# Side-chain swaps in a minibinder for a polyketide cyclase

The target is a polyketide cyclase from Methylococcaceae, possibly one domain of the full protein.

Target sequence: MDFKLPFEFSKPLAGEATEVISLPIQHVFLFVGEHFFQNYPKWALEVSYFELLDGPDVRVGAKAKQIRSDEQGKVASVLAVKEYQPVYRLIVEGIDAPFLQAYVMTEGESYGSTKLTFRFELMEVEMFMRPFEKLIRYAIEEGAENTVKNIKNLVMEVQERVQ

Starting binder sequence: RKRRRLFKKLLKLLREFIFRFIIGGGASAYPTAISLIPVVHQFLNSRDDDDDDDDDDDLVEEVVEEIKEFLEFLKEKYEAYKKRKR

Backbone model:
Amino acid sequence: MDFKLPFEFSKPLAGEATEVISLPIQHVFLFVGEHFFQNYPKWALEVSYFELLDGPDVRVGAKAKQIRSDEQGKVASVLAVKEYQPVYRLIVEGIDAPFLQAYVMTEGESYGSTKLTFRFELMEVEMFMRPFEKLIRYAIEEGAENTVKNIKNLVMEVQERVQ
Amino acid sequence: RKRRRLFKKLLKLLREFIFRFIIGGGASAYPTAISLIPVVHQFLNSRDDDDDDDDDDDLVEEVVEEIKEFLEFLKEKYEAYKKRKR
Repeated sequence: MDFKLPFEFSKPLAGEATEVISLPIQHVFLFVGEHFFQNYPKWALEVSYFELLDGPDVRVGAKAKQIRSDEQGKVASVLAVKEYQPVYRLIVEGIDAPFLQAYVMTEGESYGSTKLTFRFELMEVEMFMRPFEKLIRYAIEEGAENTVKNIKNLVMEVQERVQ
Repeated sequence: RKRRRLFKKLLKLLREFIFRFIIGGGASAYPTAISLIPVVHQFLNSRDDDDDDDDDDDLVEEVVEEIKEFLEFLKEKYEAYKKRKR
């Protein structure tokens, strides 16, 4: 029964959520992936400032500065595109902060639908976080649920305007 | 309900605290404890009102002990931060 507690044993401190969107994967990816630099602040509601550092094209290595605001103040960070695989996956990461955001799209079970999964991951788990891992994971999962719901509402709103 | 709204507020503030910690380092996160500590206290005290909560609260109960430990952590770090500042 007794085991060494290997460092790789602790689960990554991450949370994810999935929504089904009744739109083709190409439409969802256009909004979330290809136009990430235009649309991200619309679903990431805490972002109060967003500045493109390498032009409007989403590609590996392209960066954007964000400022997140709350009642306690502002925190700035730089996002960089780590993976870009149309129409399936966009991964962005923090440059000087150990976090990752993954947007994964697969075709849904219904014809013309899309499963969108958002995952937020802390890439470095601080020692103080270990006693609160379950609480922190719960908080991250609720944030992920809010994110995919926001994206779903936004992309459906855009489609209704086109129709 | 009031208790579920407090829990969601706690989770939101916790996400903000963690994000400040990973971006700005530990020192930049601890002042946000001013907002977080009272919300945690309100959440923990909402159980003492003895209003009948149902079922959904099983998930909340899974983390109640971690919430209590987190409160003690916040208090310790916030007091240490205050002493270093003045």

All structures and binding outcomes here are computed predictions, not measurements.

Variant 1. F7M replaces Phe7, which sits in the binder's first helix and only grazes target Tyr138. Versus the incumbent, the best design so far, F7M is predicted to bind much worse. Met7 finds no lasting partner, and binder Ile22 and Ile23 lose target Phe99 and Ser77, respectively. So faint an original contact hardly explains the drop.

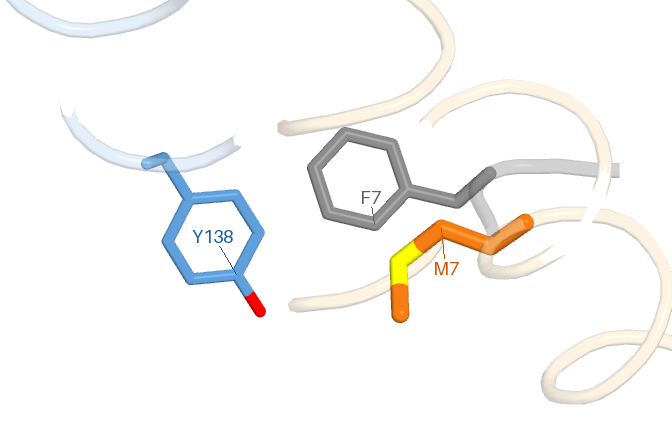
F7M near target Tyr138, with the old side chain gray, the new one orange and target residues blue. Dashes in these pictures mark polar contacts in a single prediction; a bond that most other predictions lack is treated as absent in the text.

Variant 2. E16H changes a first-helix glutamate that lies against target Asp70, a like charge. In silico, affinity declines sharply relative to the incumbent. His16 hydrogen-bonds to target Glu46, while binder Ser35 loses its hydrogen bond to target Gln72. Removing an apparent repulsion may cost more elsewhere than it gains.

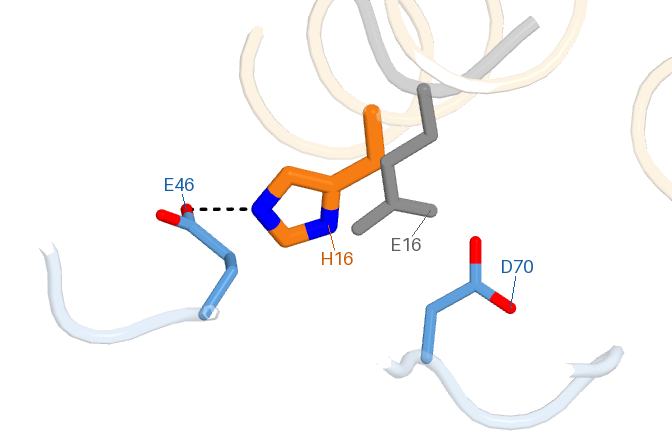
E16H with target Glu46 and Asp70.

Variant 3. L14I alters a first-helix leucine resting on target Leu135, Ile136 and Ala139. Predicted binding strength seems level with the incumbent's, and the swap is not kept. Ile14 retains Leu135 and Ala139 but leaves Ile136. An aliphatic side chain of equal size apparently serves this nonpolar patch about as well.

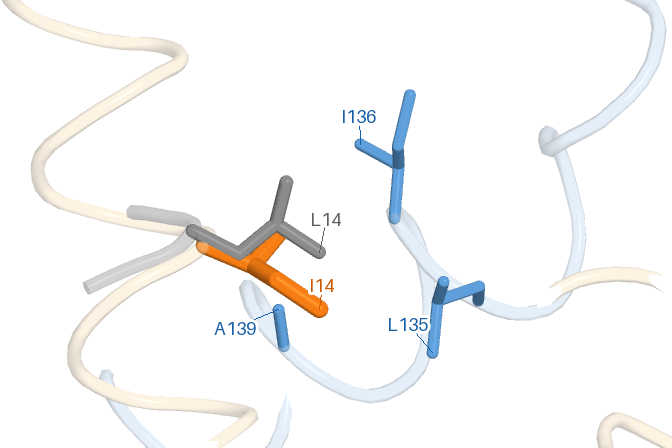
L14I with target Leu135, Ile136 and Ala139.

Variant 4. E66T shortens a third-helix glutamate that touches target Phe132 and Lys134 and hydrogen-bonds to the backbone of Lys134 and Leu135. Against the incumbent, E66T is expected to bind worse. Thr66 touches only Leu135. Glutamate probably has the reach and charge to cap the exposed backbone NH groups at the start of this target helix.

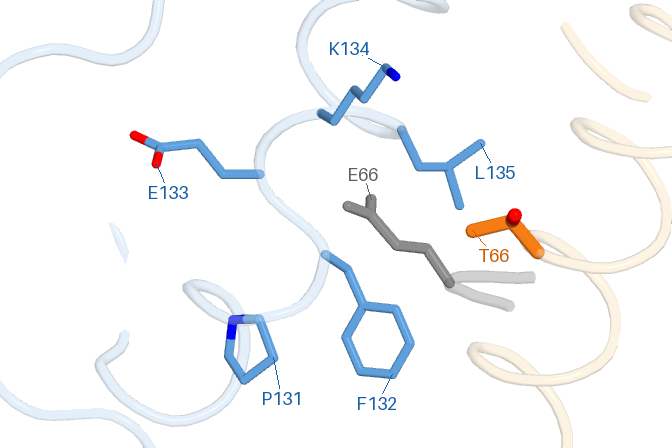
E66T with target Pro131 through Leu135.

Variant 5. L11V trims a first-helix leucine lying across target Tyr138, Ala139 and Glu142. Computed affinity falls far below the incumbent's. Val11 keeps the same partners, but binder Arg15 loses its hydrogen bond to the backbone of target Ala139. Valine, shorter and less suited to helices, may seat this stretch less snugly.

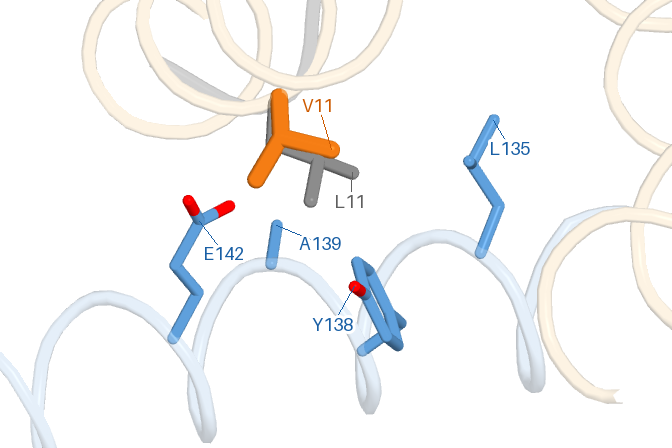
L11V with target Leu135, Tyr138, Ala139 and Glu142.

Variant 6. F7I returns to binder Phe7 and its glancing contact with target Tyr138. Modelled binding strength seems lower than the incumbent's. Like methionine, isoleucine makes no steady target contact. The ring may help support the binder's own fold, though the interface contacts cannot show this.

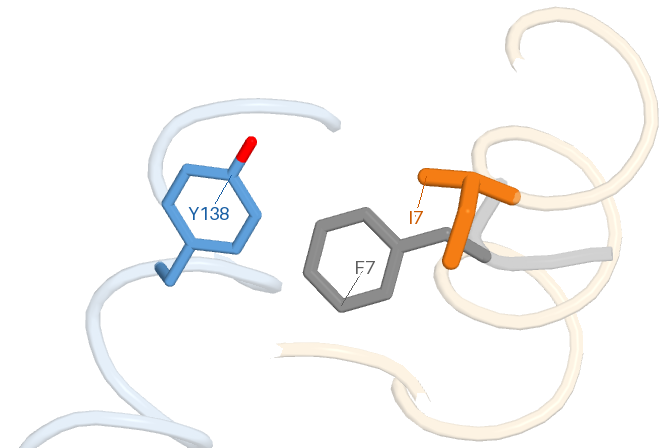
F7I near target Tyr138.

Variant 7. F70W enlarges a third-helix ring that sits against target Phe132 and Leu135. Compared with the incumbent, F70W is predicted to bind worse. Trp70 keeps Phe132 but loses Leu135, suggesting that the broader indole fits less well between them.

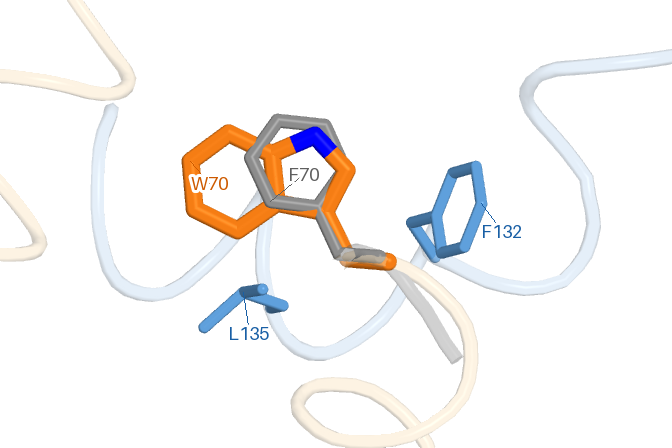
F70W with target Phe132 and Leu135.

Variant 8. L14Y puts tyrosine where binder Leu14 meets target Leu135, Ile136 and Ala139. In silico, affinity drops steeply from the incumbent's. No reliable bound arrangement emerges, so the new contacts are unknown. A site that accepts isoleucine may lack room for a ring with a polar tip.

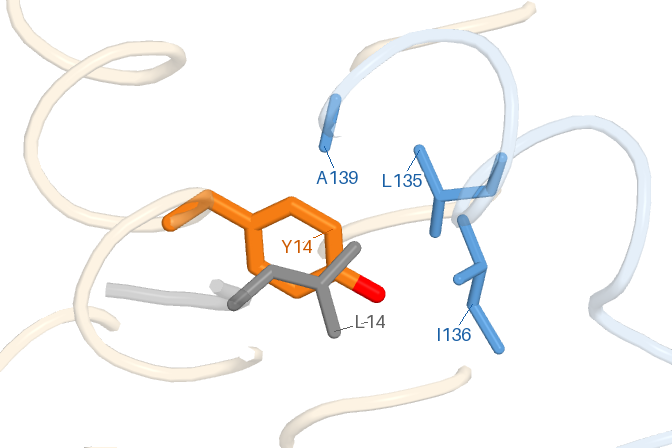
L14Y with target Leu135, Ile136 and Ala139.

Variant 9. E66F replaces the binder glutamate that hydrogen-bonds to the backbone of target Lys134 and Leu135. Predicted binding strength seems far lower than the incumbent's, and the binder's placement is uncertain. Phenylalanine cannot make those bonds, and its bulk may explain why it fares worse than threonine.

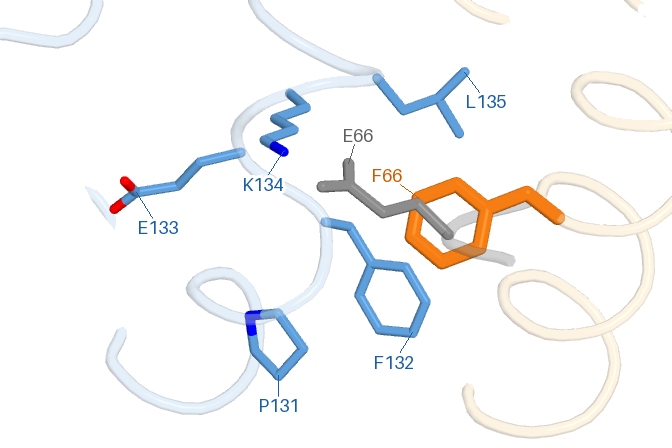
E66F with target Pro131 through Leu135.

Variant 10. I67Y changes a third-helix isoleucine in contact with target Leu135. Versus the incumbent, I67Y is expected to bind much worse. Tyr67 still reaches Leu135, but binder Leu14 and Ile22 lose target Ile136 and Phe99, respectively. The larger side chain may disturb how the binder's helices sit together.

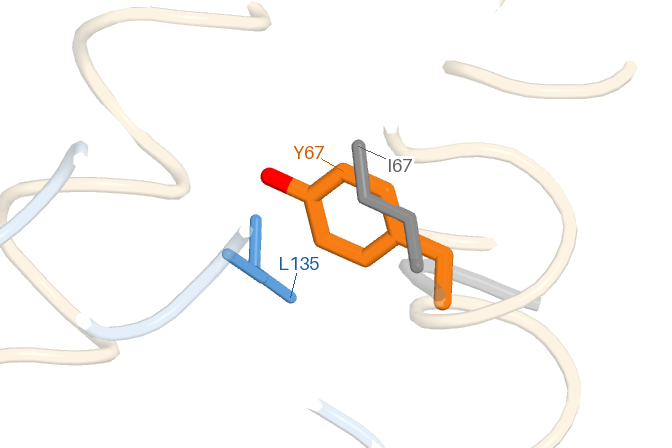
I67Y with target Leu135.

Variant 11. E62W replaces a third-helix glutamate that just brushes target Lys134. Computed affinity declines relative to the incumbent. Trp62 now lies against Lys134, while binder Arg15 loses its hydrogen bond to the backbone of target Ala139. The added packing may not repay that loss or the removal of a negative charge near lysine.

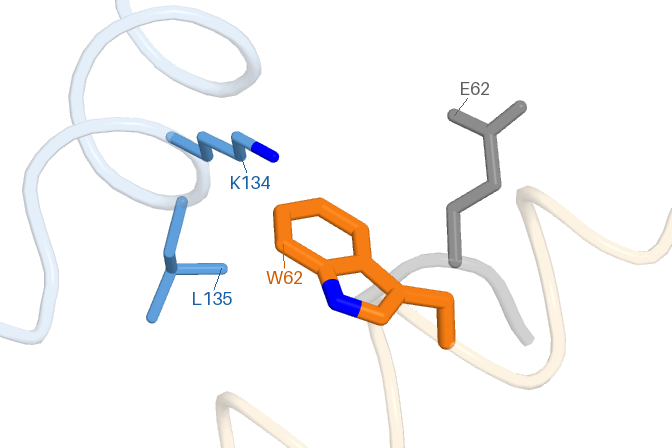
E62W with target Lys134 and Leu135.

Variant 12. L11F sets a ring where binder Leu11 rests on target Tyr138, Ala139 and Glu142. Modelled binding strength seems well below the incumbent's, and no dependable complex emerges. Since valine also scores poorly, the site probably needs leucine's shape as well as its nonpolar character.

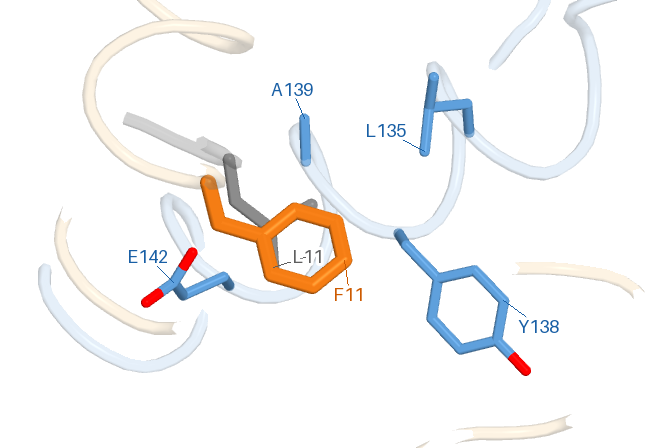
L11F with target Leu135, Tyr138, Ala139 and Glu142.

Variant 13. F70Y adds a hydroxyl to binder Phe70, the neighbor of target Phe132 and Leu135. Against the incumbent, F70Y is predicted to bind much worse, with no trustworthy bound position. Size alone is an unlikely cause, because the larger tryptophan costs less. Burying the hydroxyl among nonpolar groups may be the difficulty.

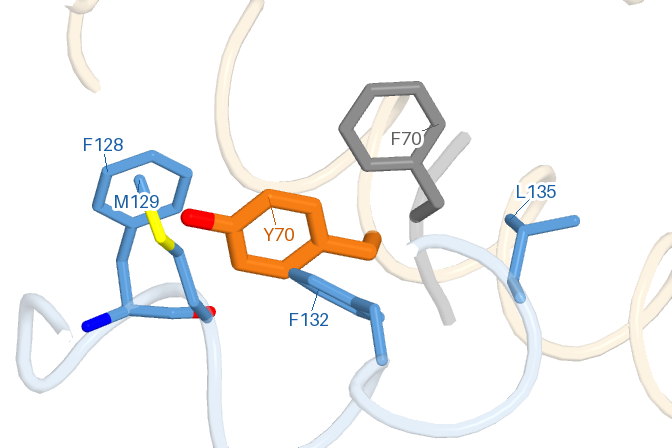
F70Y laid onto the earlier design's pose, with target Phe128, Met129, Phe132 and Leu135.

Variant 14. F70K exchanges the same binder ring, beside target Phe132 and Leu135, for lysine. In silico, affinity falls far short of the incumbent's, and the docking arrangement remains unresolved. Lysine gives up aromatic packing and brings a charge to a greasy patch, both of which are likely costs.

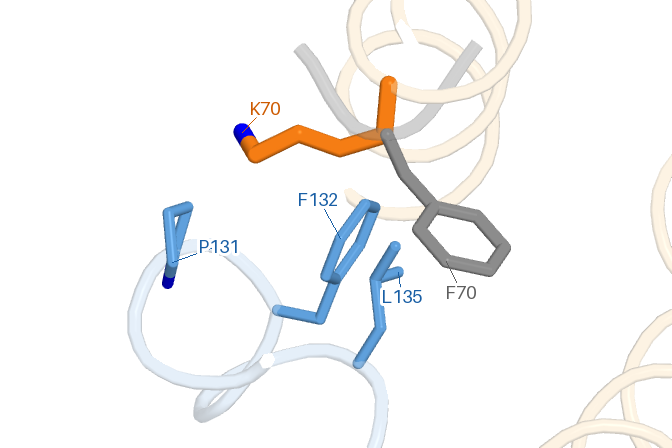
F70K with target Pro131, Phe132 and Leu135.

Variant 15. R20A truncates a first-helix arginine that forms a salt bridge with target Asp70, hydrogen-bonds to the Gly73 backbone and touches Gln72 and Val75. Predicted binding strength seems much lower than the incumbent's. Ala20 merely skims Val75. The loss of charge pairing, hydrogen bonding and packing together probably accounts for the result.

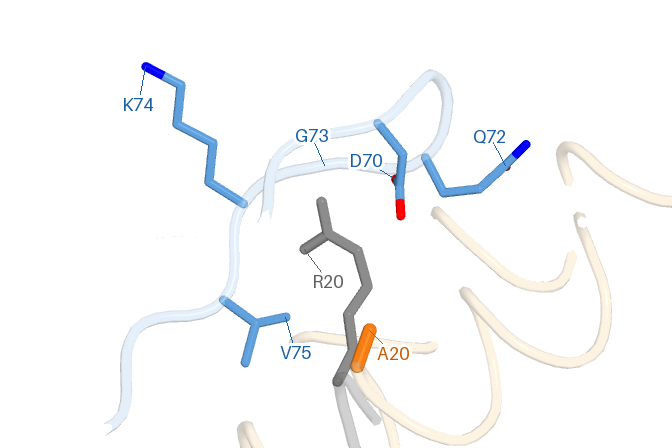
R20A with target Asp70 and Gln72 through Val75.

Variant 16. L11S places a small polar residue where binder Leu11 covers target Tyr138, Ala139 and Glu142. Versus the incumbent, L11S is expected to bind far worse. Ser11 hydrogen-bonds to Glu142 but gives up leucine's packing. An exposed hydrogen bond, competing with water, is probably a poor exchange for a fitted nonpolar side chain.

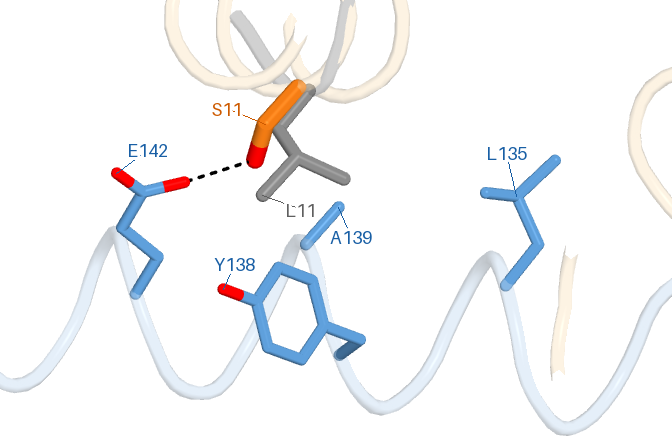
L11S with target Leu135, Tyr138, Ala139 and Glu142.

Variant 17. F19W enlarges a first-helix ring nestled against target Arg68, Phe99 and Phe120. Computed affinity improves over the incumbent, and this variant takes its place. Trp19 keeps the same partners, and binder Arg15 gains a salt bridge with target Glu142. The indole probably fills the site more fully, offering a broader face to the arginine and the aromatic rings.

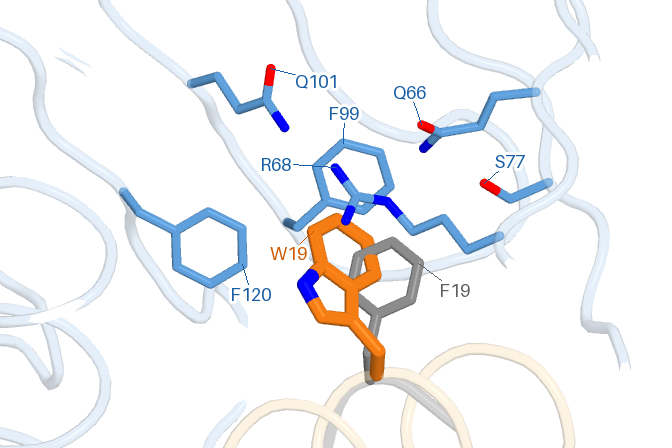
F19W with target Gln66, Arg68, Ser77, Phe99, Gln101 and Phe120.

Variant 18. I23H, made with Trp19 in place, changes a first-helix isoleucine touching target Val75 and Ser77. Predicted binding strength seems higher than the incumbent's, and the swap is kept. His23 retains those contacts, reaches target Ala97 and Phe99, and hydrogen-bonds to Ser77, although binder Arg20 loses its bond to target Gly73. Histidine likely suits this mixed surface because it can hydrogen-bond while still packing.

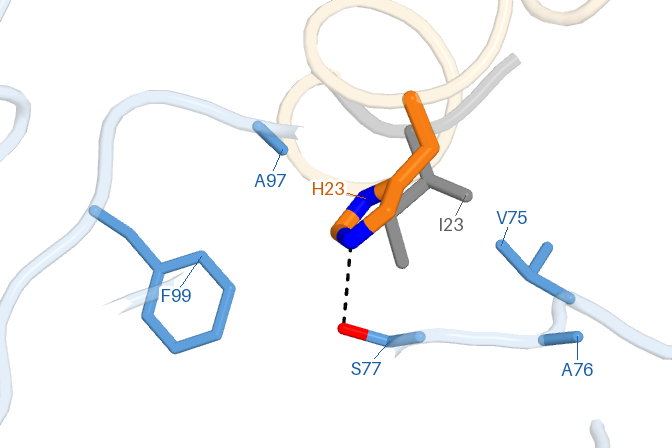
I23H with target Val75, Ala76, Ser77, Ala97 and Phe99.

The best design overall carries F19W and I23H. It is predicted to bind far better than the starting design, and its interface is modelled with confidence.

Final binder sequence: RKRRRLFKKLLKLLREFIWRFIHGGGASAYPTAISLIPVVHQFLNSRDDDDDDDDDDDLVEEVVEEIKEFLEFLKEKYEAYKKRKR

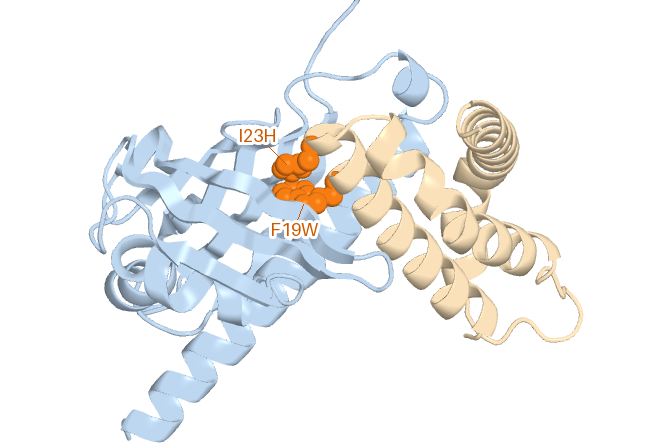
The final complex, with the target pale blue, the binder pale orange and the side chains that differ from the start as orange spheres.

The predictions favor a binder whose first and third helices carry the interface. Against the target's strands, they favor tryptophan at binder position 19, beside target Arg68, Phe99 and Phe120, and histidine at 23, where it can both pack and bond to target Ser77. Between these, position 20 does best keeping its arginine paired with target Asp70.

Around the target helix bearing Leu135 and Ala139, the predictions favor closely fitted nonpolar side chains: leucine at binder position 11, leucine or isoleucine at 14, isoleucine at 67 and phenylalanine at 70. Glutamate is preferred at 66, where it reaches the backbone of target Lys134 and Leu135. Binder Phe7, Glu16 and Glu62 are also worth retaining, although their starting contacts look marginal or unfavorable.

The modelled results argue against rings at binder positions 11, 14, 66 and 67, against shortening the side chains at 11, 20 and 66, and against added bulk, a hydroxyl or a charge at 70. They favor a new hydrogen bond where the side chain also keeps its existing packing.